# Recognizing a mixed polar and nonpolar surface on 7,8-dihydroneopterin aldolase

A surface that mixes nonpolar side chains with charged ones poses a double problem: a binder must cover the hydrocarbon while leaving each nearby charge with water or a suitable partner. This site on bacterial 7,8-dihydroneopterin aldolase, where proline and isoleucine lie among lysines, arginines and acidic residues, posed that problem for a 70-residue minibinder. All structures and binding outcomes described here were computed, not measured.

Target sequence: MDSIRINDLKIPARHGVYDFEKSKDGIFEIDLELFCNLKGAGISDRLGDTLDYQEIISFTIEEFTKKRYKLVEAVAESVCRRLLKEFQIEKVVIRVRKPHAPIKADFKNVEVELTRVKK

Starting binder: GEEEEEDEEYYEDEEFWQEVFRFLFQNLFPPGRSEELFKKFMEKIKKQPLSYEEMFKAFREFLKELREAQ

Each step applied several mutations to the best design so far, initially the starting binder. Mutated positions always belong to the binder, and target residues are identified as such.

## Step 1. Positions 10, 27 and 28

The mutations were Y to I at position 10, N to R at 27 and L to H at 28. Y10 had rested on target K66, K67 and R68, N27 had hydrogen-bonded to the target K10 backbone, and L28 had touched target Q54 and I57. With these applied, predicted binding was greatly reduced. No reliable arrangement of the complex emerged, leaving the cause unresolved.

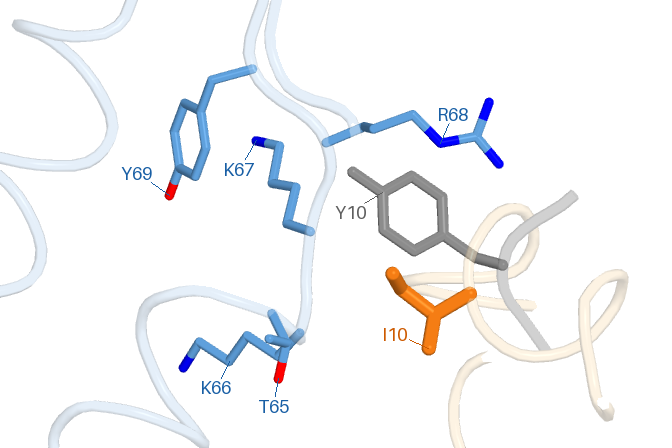
Y to I at position 10 is shown near target K66, K67 and R68, with the old side chain gray, the new one orange and target residues blue. In every panel, a dashed line is a polar contact in that particular model; the description keeps to bonds found in a majority of the models.

## Step 2. Positions 10, 23 and 38

This step combined Y to F at position 10, F to V at 23 and F to L at 38. Y10 had lain along the target's K66–R68 loop and F23, in helix 1, against target K10, P12 and I27; F38 had no regular partner. The mutations left the binder binding less tightly in the prediction. The binder shifted, F10 disengaged, V23 reached only target P12 and binder N27 lost its hydrogen bond. Valine was perhaps too small for the patch.

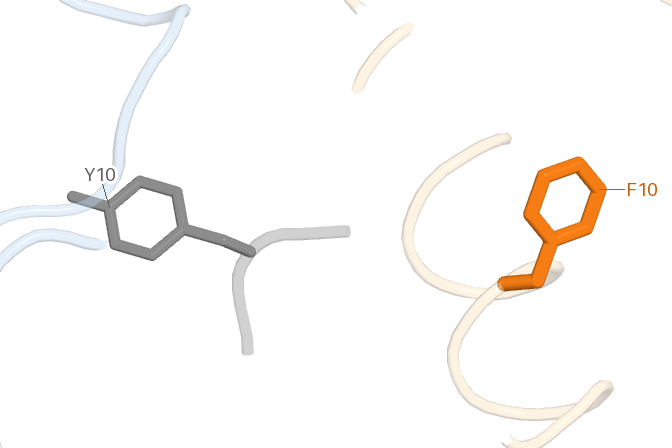
Y to F at position 10 is shown with the old binder laid onto the new pose and no target residue near enough to draw.

## Step 3. Positions 19, 28 and 56

E to I at position 19 came with L to Q at 28 and F to H at 56. E19 had touched target P12, L28 target Q54 and I57, and F56, in helix 3, target I61 and E62. Following these mutations, the modeled complex was far less stable. Its geometry was uncertain, although making two nonpolar contact residues polar plausibly contributed.

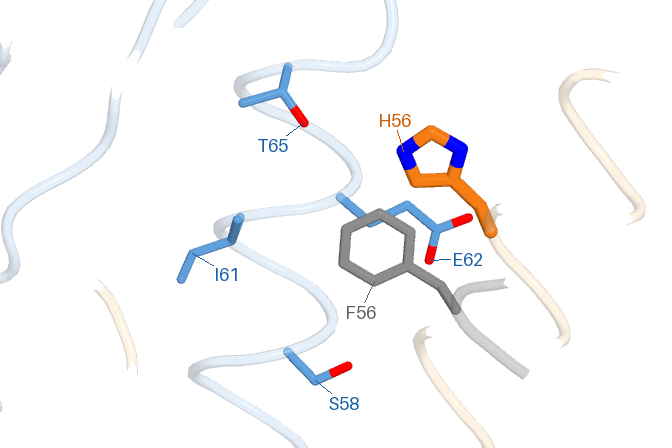
F to H at position 56 is laid onto the earlier pose beside target I61 and E62.

## Step 4. Positions 10 and 23

Y to H at position 10 and F to V at 23 replaced the rings facing the target's basic loop and its K10, P12 and I27 patch. When they were modeled, the complex was destabilized. H10 only grazed target R14 and R68, V23 kept just target P12, and binder R60 left target S58 and F59. Reduced coverage at either mutated position could have been responsible.

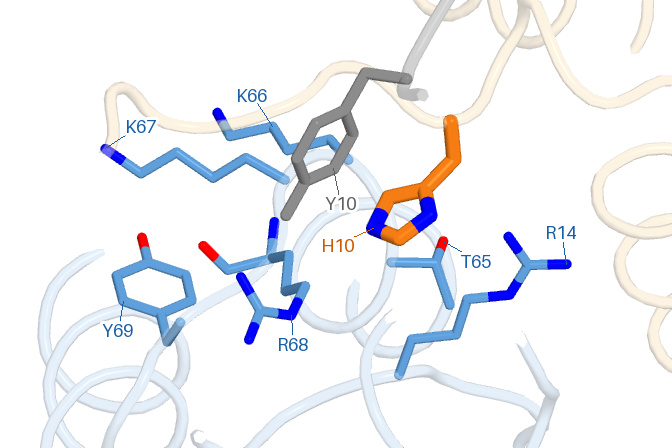
Y to H at position 10 is shown with target R14 and T65 through Y69.

## Step 5. Positions 10, 23 and 52

Here Y to H at position 10, F to I at 23 and Y to F at 52 were examined. Y10 had met the target's basic loop and F23 its P12 patch, while Y52, in helix 3, had hydrogen-bonded to target T65 and leaned on target K66. Predicted binding was sharply diminished. The binder could not be placed reliably. Phenylalanine lacks tyrosine's hydrogen-bonding hydroxyl, but that loss was not tested alone.

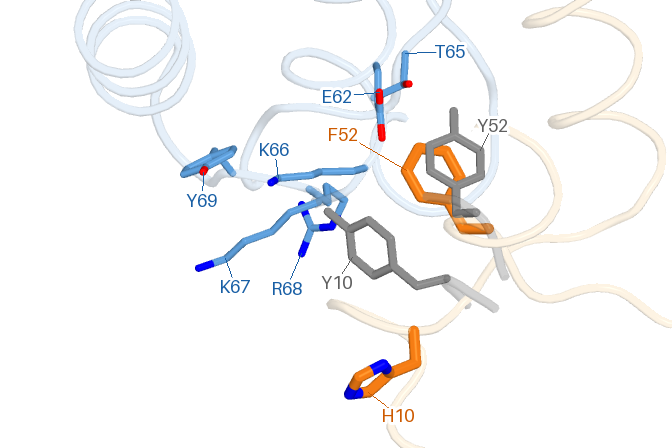
Y to H at position 10 and Y to F at 52 are shown with target E62 and T65 through Y69.

## Step 6. Positions 20, 56 and 60

The mutations were V to M at position 20, F to Q at 56 and R to Y at 60. V20 had touched target T65, and F56 target I61 and E62; R60 had hydrogen-bonded to target S58 and formed a salt bridge with target E62. With these applied, binding was expected to fall steeply. No dependable structure resulted, possibly because a packing ring and a paired charge disappeared together.

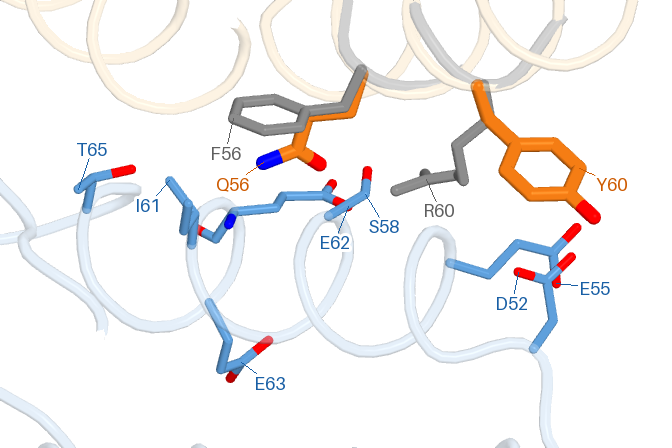
R to Y at position 60 and F to Q at 56 are laid onto the earlier pose near target S58, I61 and E62.

## Step 7. Positions 23 and 27

F to D at position 23 accompanied N to S at 27. F23 had covered target K10, P12 and I27, and N27 had engaged target L9 and the K10 backbone. The pair was predicted to leave the binder less tightly bound. D23 merely brushed target P12, and S27 made no lasting contact. Both were probably too short, and a carboxylate is a poor match for a nonpolar patch.

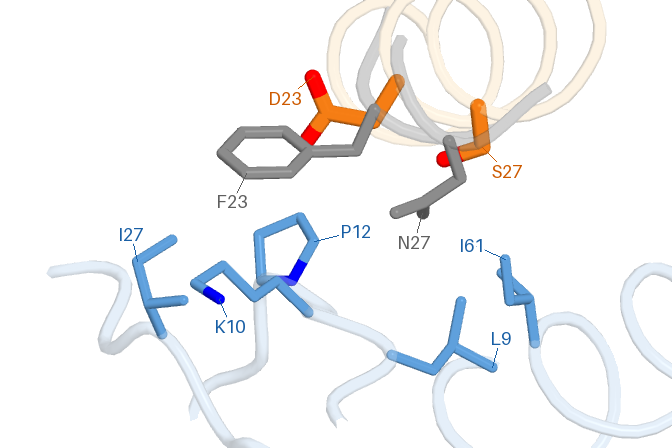
F to D at position 23 and N to S at 27 are shown with target L9, K10, P12 and I27.

## Step 8. Positions 8 and 19

E to T at position 8 accompanied E to L at 19. E8, in a loop, had no regular partner, while E19, in helix 1, had rested on target P12. Following these mutations, the computed complex was more stable, and this became the best design so far. T8 remained free and L19 still lay on target P12. Leucine probably suited the proline's hydrocarbon ring better than glutamate, although neither mutation was isolated.

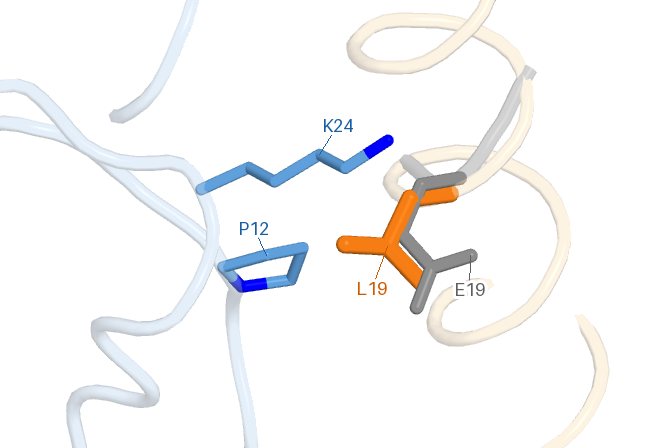
E to L at position 19 is shown with target P12 and K24.

## Step 9. Positions 10, 23 and 29

The design carrying T8 and L19 received Y to H at position 10, F to T at 23 and F to Y at 29. Y10 had hydrogen-bonded to the target K67 backbone, F23 had covered the target's P12 patch, and F29 had grazed target Q54. When these were modeled, the complex was destabilized. H10 touched target K67 without that bond, T23 reached only target P12, and Y29 remained marginal. Lost coverage at 23 was again a plausible cause.

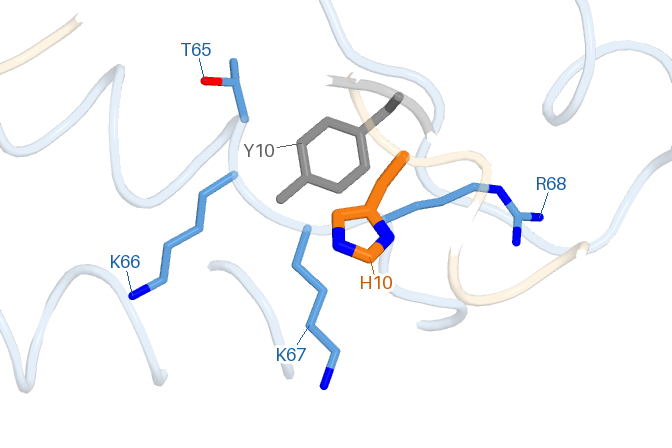
Y to H at position 10 is shown with target T65 through R68.

## Step 10. Positions 16, 52 and 56

Here F to L at position 16, Y to R at 52 and F to H at 56 were examined. F16, in helix 1, had contacted target P12, A13, R14 and T65; Y52 target T65 and K66; and F56 target I61 and E62. Computed binding was greatly diminished. No trustworthy placement was found, perhaps because so much aromatic packing changed at once.

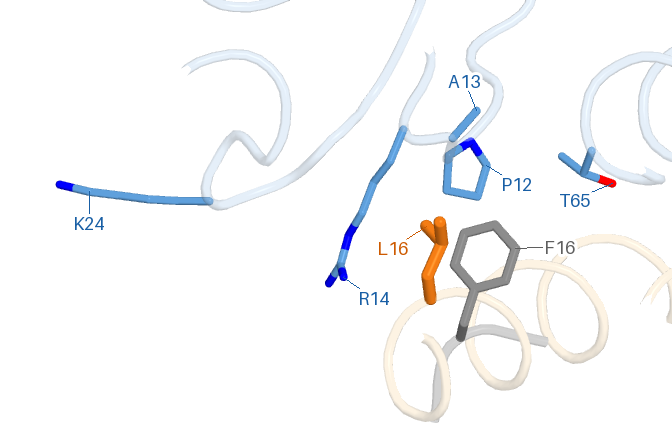
F to L at position 16 is shown with target P12, A13, R14 and T65.

## Step 11. Positions 10, 24 and 68

The mutations were Y to H at position 10, L to A at 24 and E to A at 68. Y10 had lain along target T65 to K67, L24 in helix 1 had touched target I61, and E68 in helix 3 had no regular partner. With these applied, predicted binding was enhanced, and all three were carried forward. H10 rested on target K67 and R68, A24 scarcely reached target I61, and A68 stayed free. These contacts did not explain the gain.

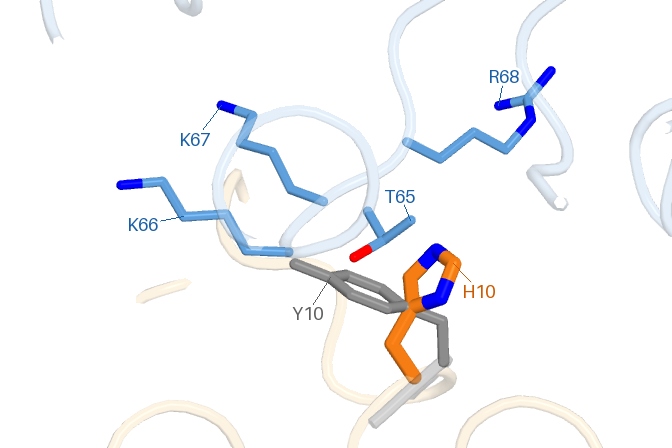
Y to H at position 10 is shown beside target T65, K66, K67 and R68.

## Step 12. Positions 5, 49 and 64

E to A at position 5 came with P to D at 49 and K to R at 64. Neither loop residue, E5 or P49, had made lasting contact, and K64, in helix 3, had just brushed target E55. The mutations were predicted to leave the binder more tightly bound, and all three were kept. R64 formed a salt bridge with target E55, while A5 and D49 stayed free. Arginine's longer reach was a likely, though unisolated, cause.

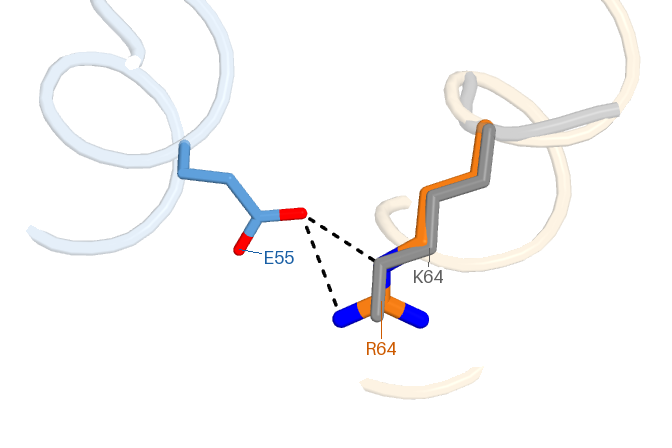
K to R at position 64 is shown with target E55.

## Step 13. Positions 8, 11 and 56

This step combined T to D at position 8, Y to D at 11 and F to N at 56. Only F56 had made regular contact, with target I61 and E62. Following these mutations, the modeled complex was much less stable. The binder moved, N56 touched only target E62, and binder R60 lost target S58 and F59. The ring on target I61 may have helped seat helix 3, although the added charges could also have mattered.

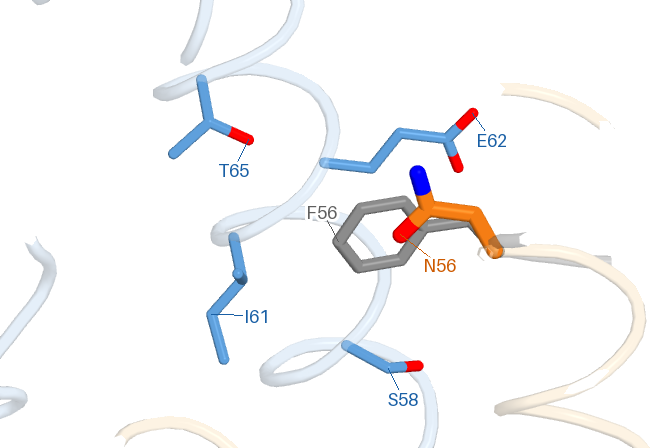
F to N at position 56 is shown with target S58, I61, E62 and T65.

## Step 14. Positions 10, 52 and 56

The mutations were H to E at position 10, Y to S at 52 and F to R at 56. H10 and Y52 had both hydrogen-bonded to target T65, and F56 had covered target I61 and E62. When these were modeled, the complex was strongly destabilized. E10 and R56 formed salt bridges with target R68 and E62, respectively, but S52 disengaged and the binder shifted. The new ion pairs apparently could not replace aromatic packing.

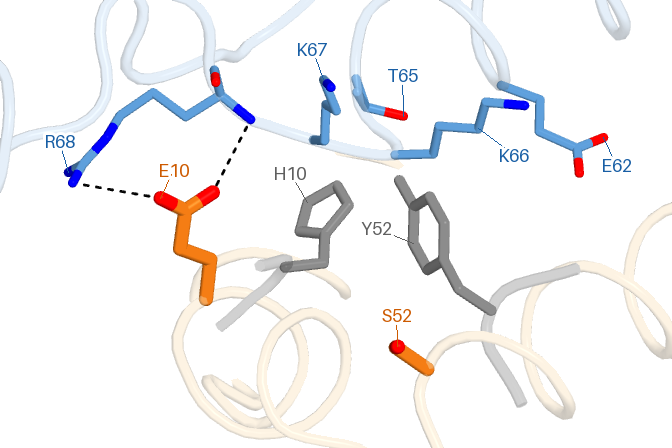
H to E at position 10 and Y to S at 52 are shown with target E62 and T65 through R68.

## Step 15. Positions 15, 23 and 64

Here E to Q at position 15, F to Q at 23 and R to A at 64 were examined. E15 had been free, F23 had covered target K10, P12 and I27, and R64 had paired with target E55. Predicted binding was diminished. Q23 no longer reached target I27, and A64 could form no salt bridge; either loss might have accounted for the result.

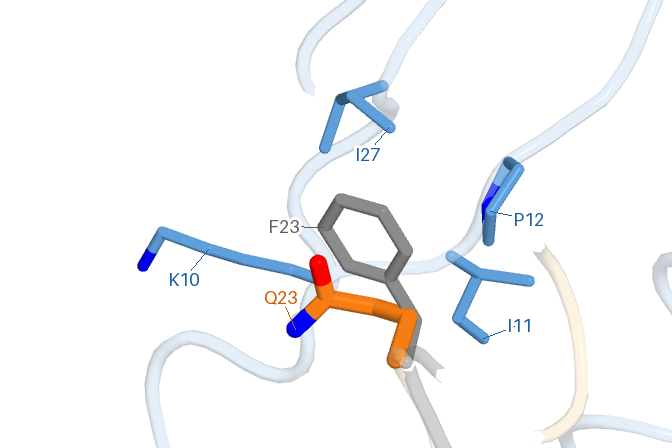
F to Q at position 23 is shown with target K10, I11, P12 and I27.

## Step 16. Positions 7 and 61

D to N at position 7 accompanied E to K at 61. D7, in a loop, had leaned on target R68, while E61 had no regular partner. With both applied, predicted binding was roughly maintained, and neither was kept. N7 grazed target R68 and K61 stayed free, suggesting that both positions were peripheral.

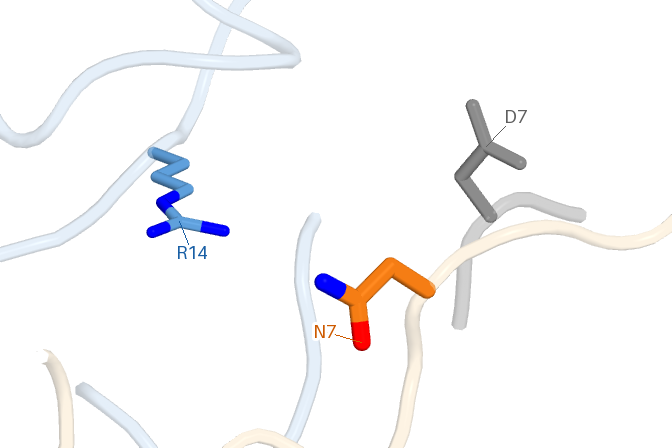
D to N at position 7 is shown near target R14, with the old binder laid onto the new pose.

## Step 17. Positions 10, 15 and 20

This step combined H to D at position 10, E to Q at 15 and V to M at 20. H10 had engaged target K67 and the T65 backbone, E15 had been free, and V20 had touched target P12 and T65. The mutations left the binder far less tightly bound in the prediction. D10 disengaged, M20 made only glancing contacts, and binder R60 lost target E55 and S58, although binder Y11 gained target R14 and K67. Methionine may have fitted poorly where compact valine had sat.

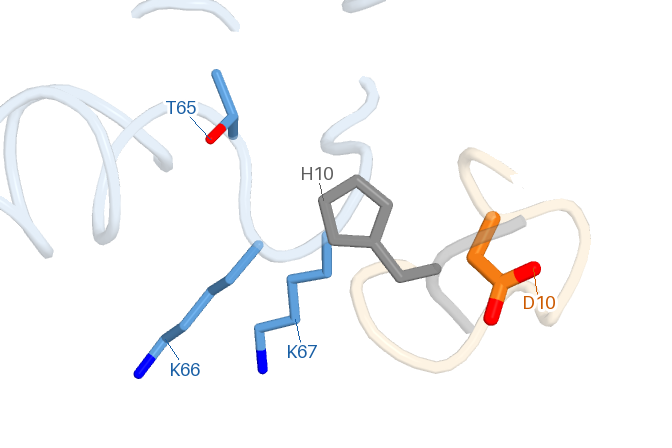
H to D at position 10 is shown with target T65, K66 and K67.

## Step 18. Positions 15, 19 and 60

The mutations were E to D at position 15, L to M at 19 and R to H at 60. E15 had been free, L19 had touched target P12 and K24, and R60 had spanned target E55, S58, F59 and E62. Following these changes, the computed complex was far less stable. M19 met target P12 and D25. H60 still touched target S58 and F59, but a hydrogen bond replaced the salt bridge to target E62, probably a costly exchange.

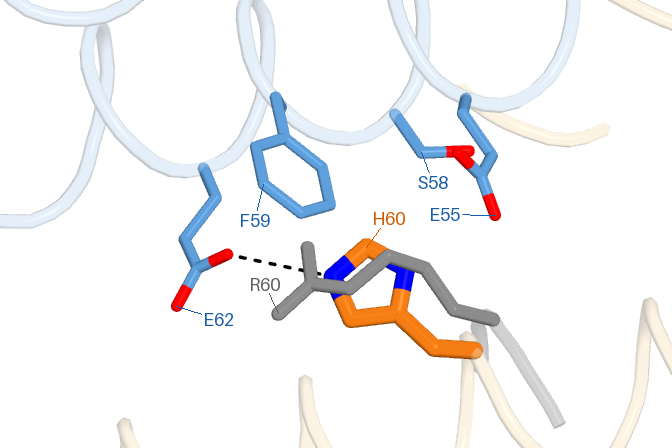
R to H at position 60 is shown with target E55, S58, F59 and E62.

## Step 19. Positions 7, 52 and 60

D to W at position 7 came with Y to L at 52 and R to K at 60. D7 had touched target R68, Y52 target T65 and K66, and R60 target E55, S58, F59 and E62. When these were modeled, the complex was destabilized. W7 kept target R68, L52 only target K66, and K60 only the salt bridge to target E62. The binder shifted and its R64 lost target E55. Charge alone at 60 seemed insufficient, though the lost tyrosine could equally have mattered.

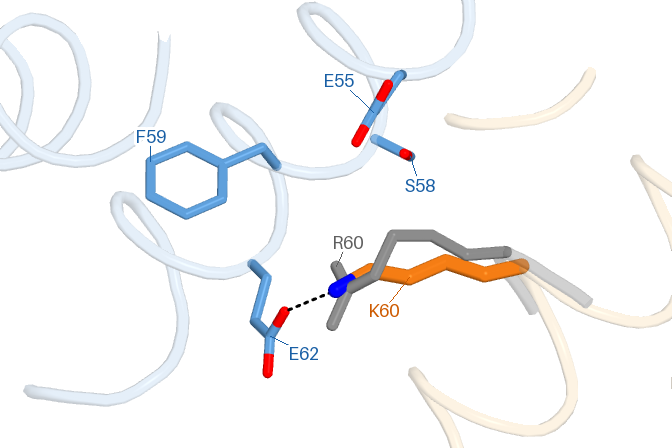
R to K at position 60 is shown with target E55, S58, F59 and E62.

## What the target asked of a binder

The best design overall came from step 12 and was predicted to bind far better than the start. It carried A5, T8, H10, L19, A24, D49, R64 and A68.

Final binder: GEEEAEDTEHYEDEEFWQLVFRFAFQNLFPPGRSEELFKKFMEKIKKQDLSYEEMFKAFREFLRELRAAQ

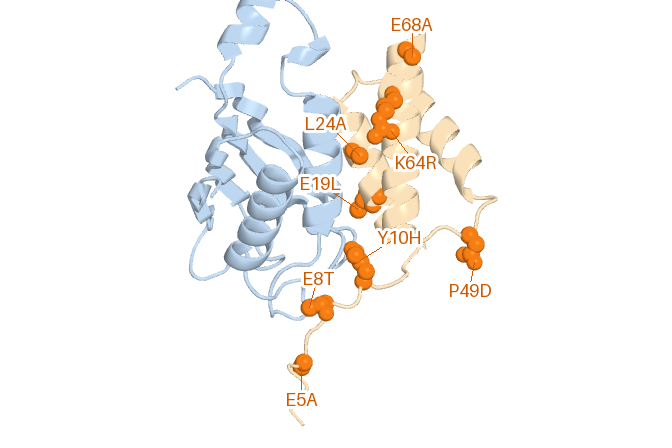
The final complex is shown with the target pale blue, the binder pale orange and side chains that differ from the start as orange spheres.

Because mutations always came in groups, preferences at single positions remain inferences. On binder helix 1, the predictions favored nonpolar side chains around target P12: aromatic F16 and F23, leucine at 19 and compact V20. Further along, N27 hydrogen-bonded to the target K10 backbone and L28 covered target I57.

On helix 3, they favored Y52 bonding to target T65, F56 lying on target I61, and arginines at 60 and 64 pairing with target E62 and E55. Binder F59 and R67 met target S58 and D52 but were never varied. Loop position 10 accepted tyrosine or histidine, and position 24 accepted alanine.

The predictions disfavored designs with a smaller residue at 23, a polar one at 28 or 56, an acid at 10, methionine at 20, or any tested replacement of Y52 or R60. They favored salt bridges added alongside intact aromatic packing over salt bridges gained at its expense.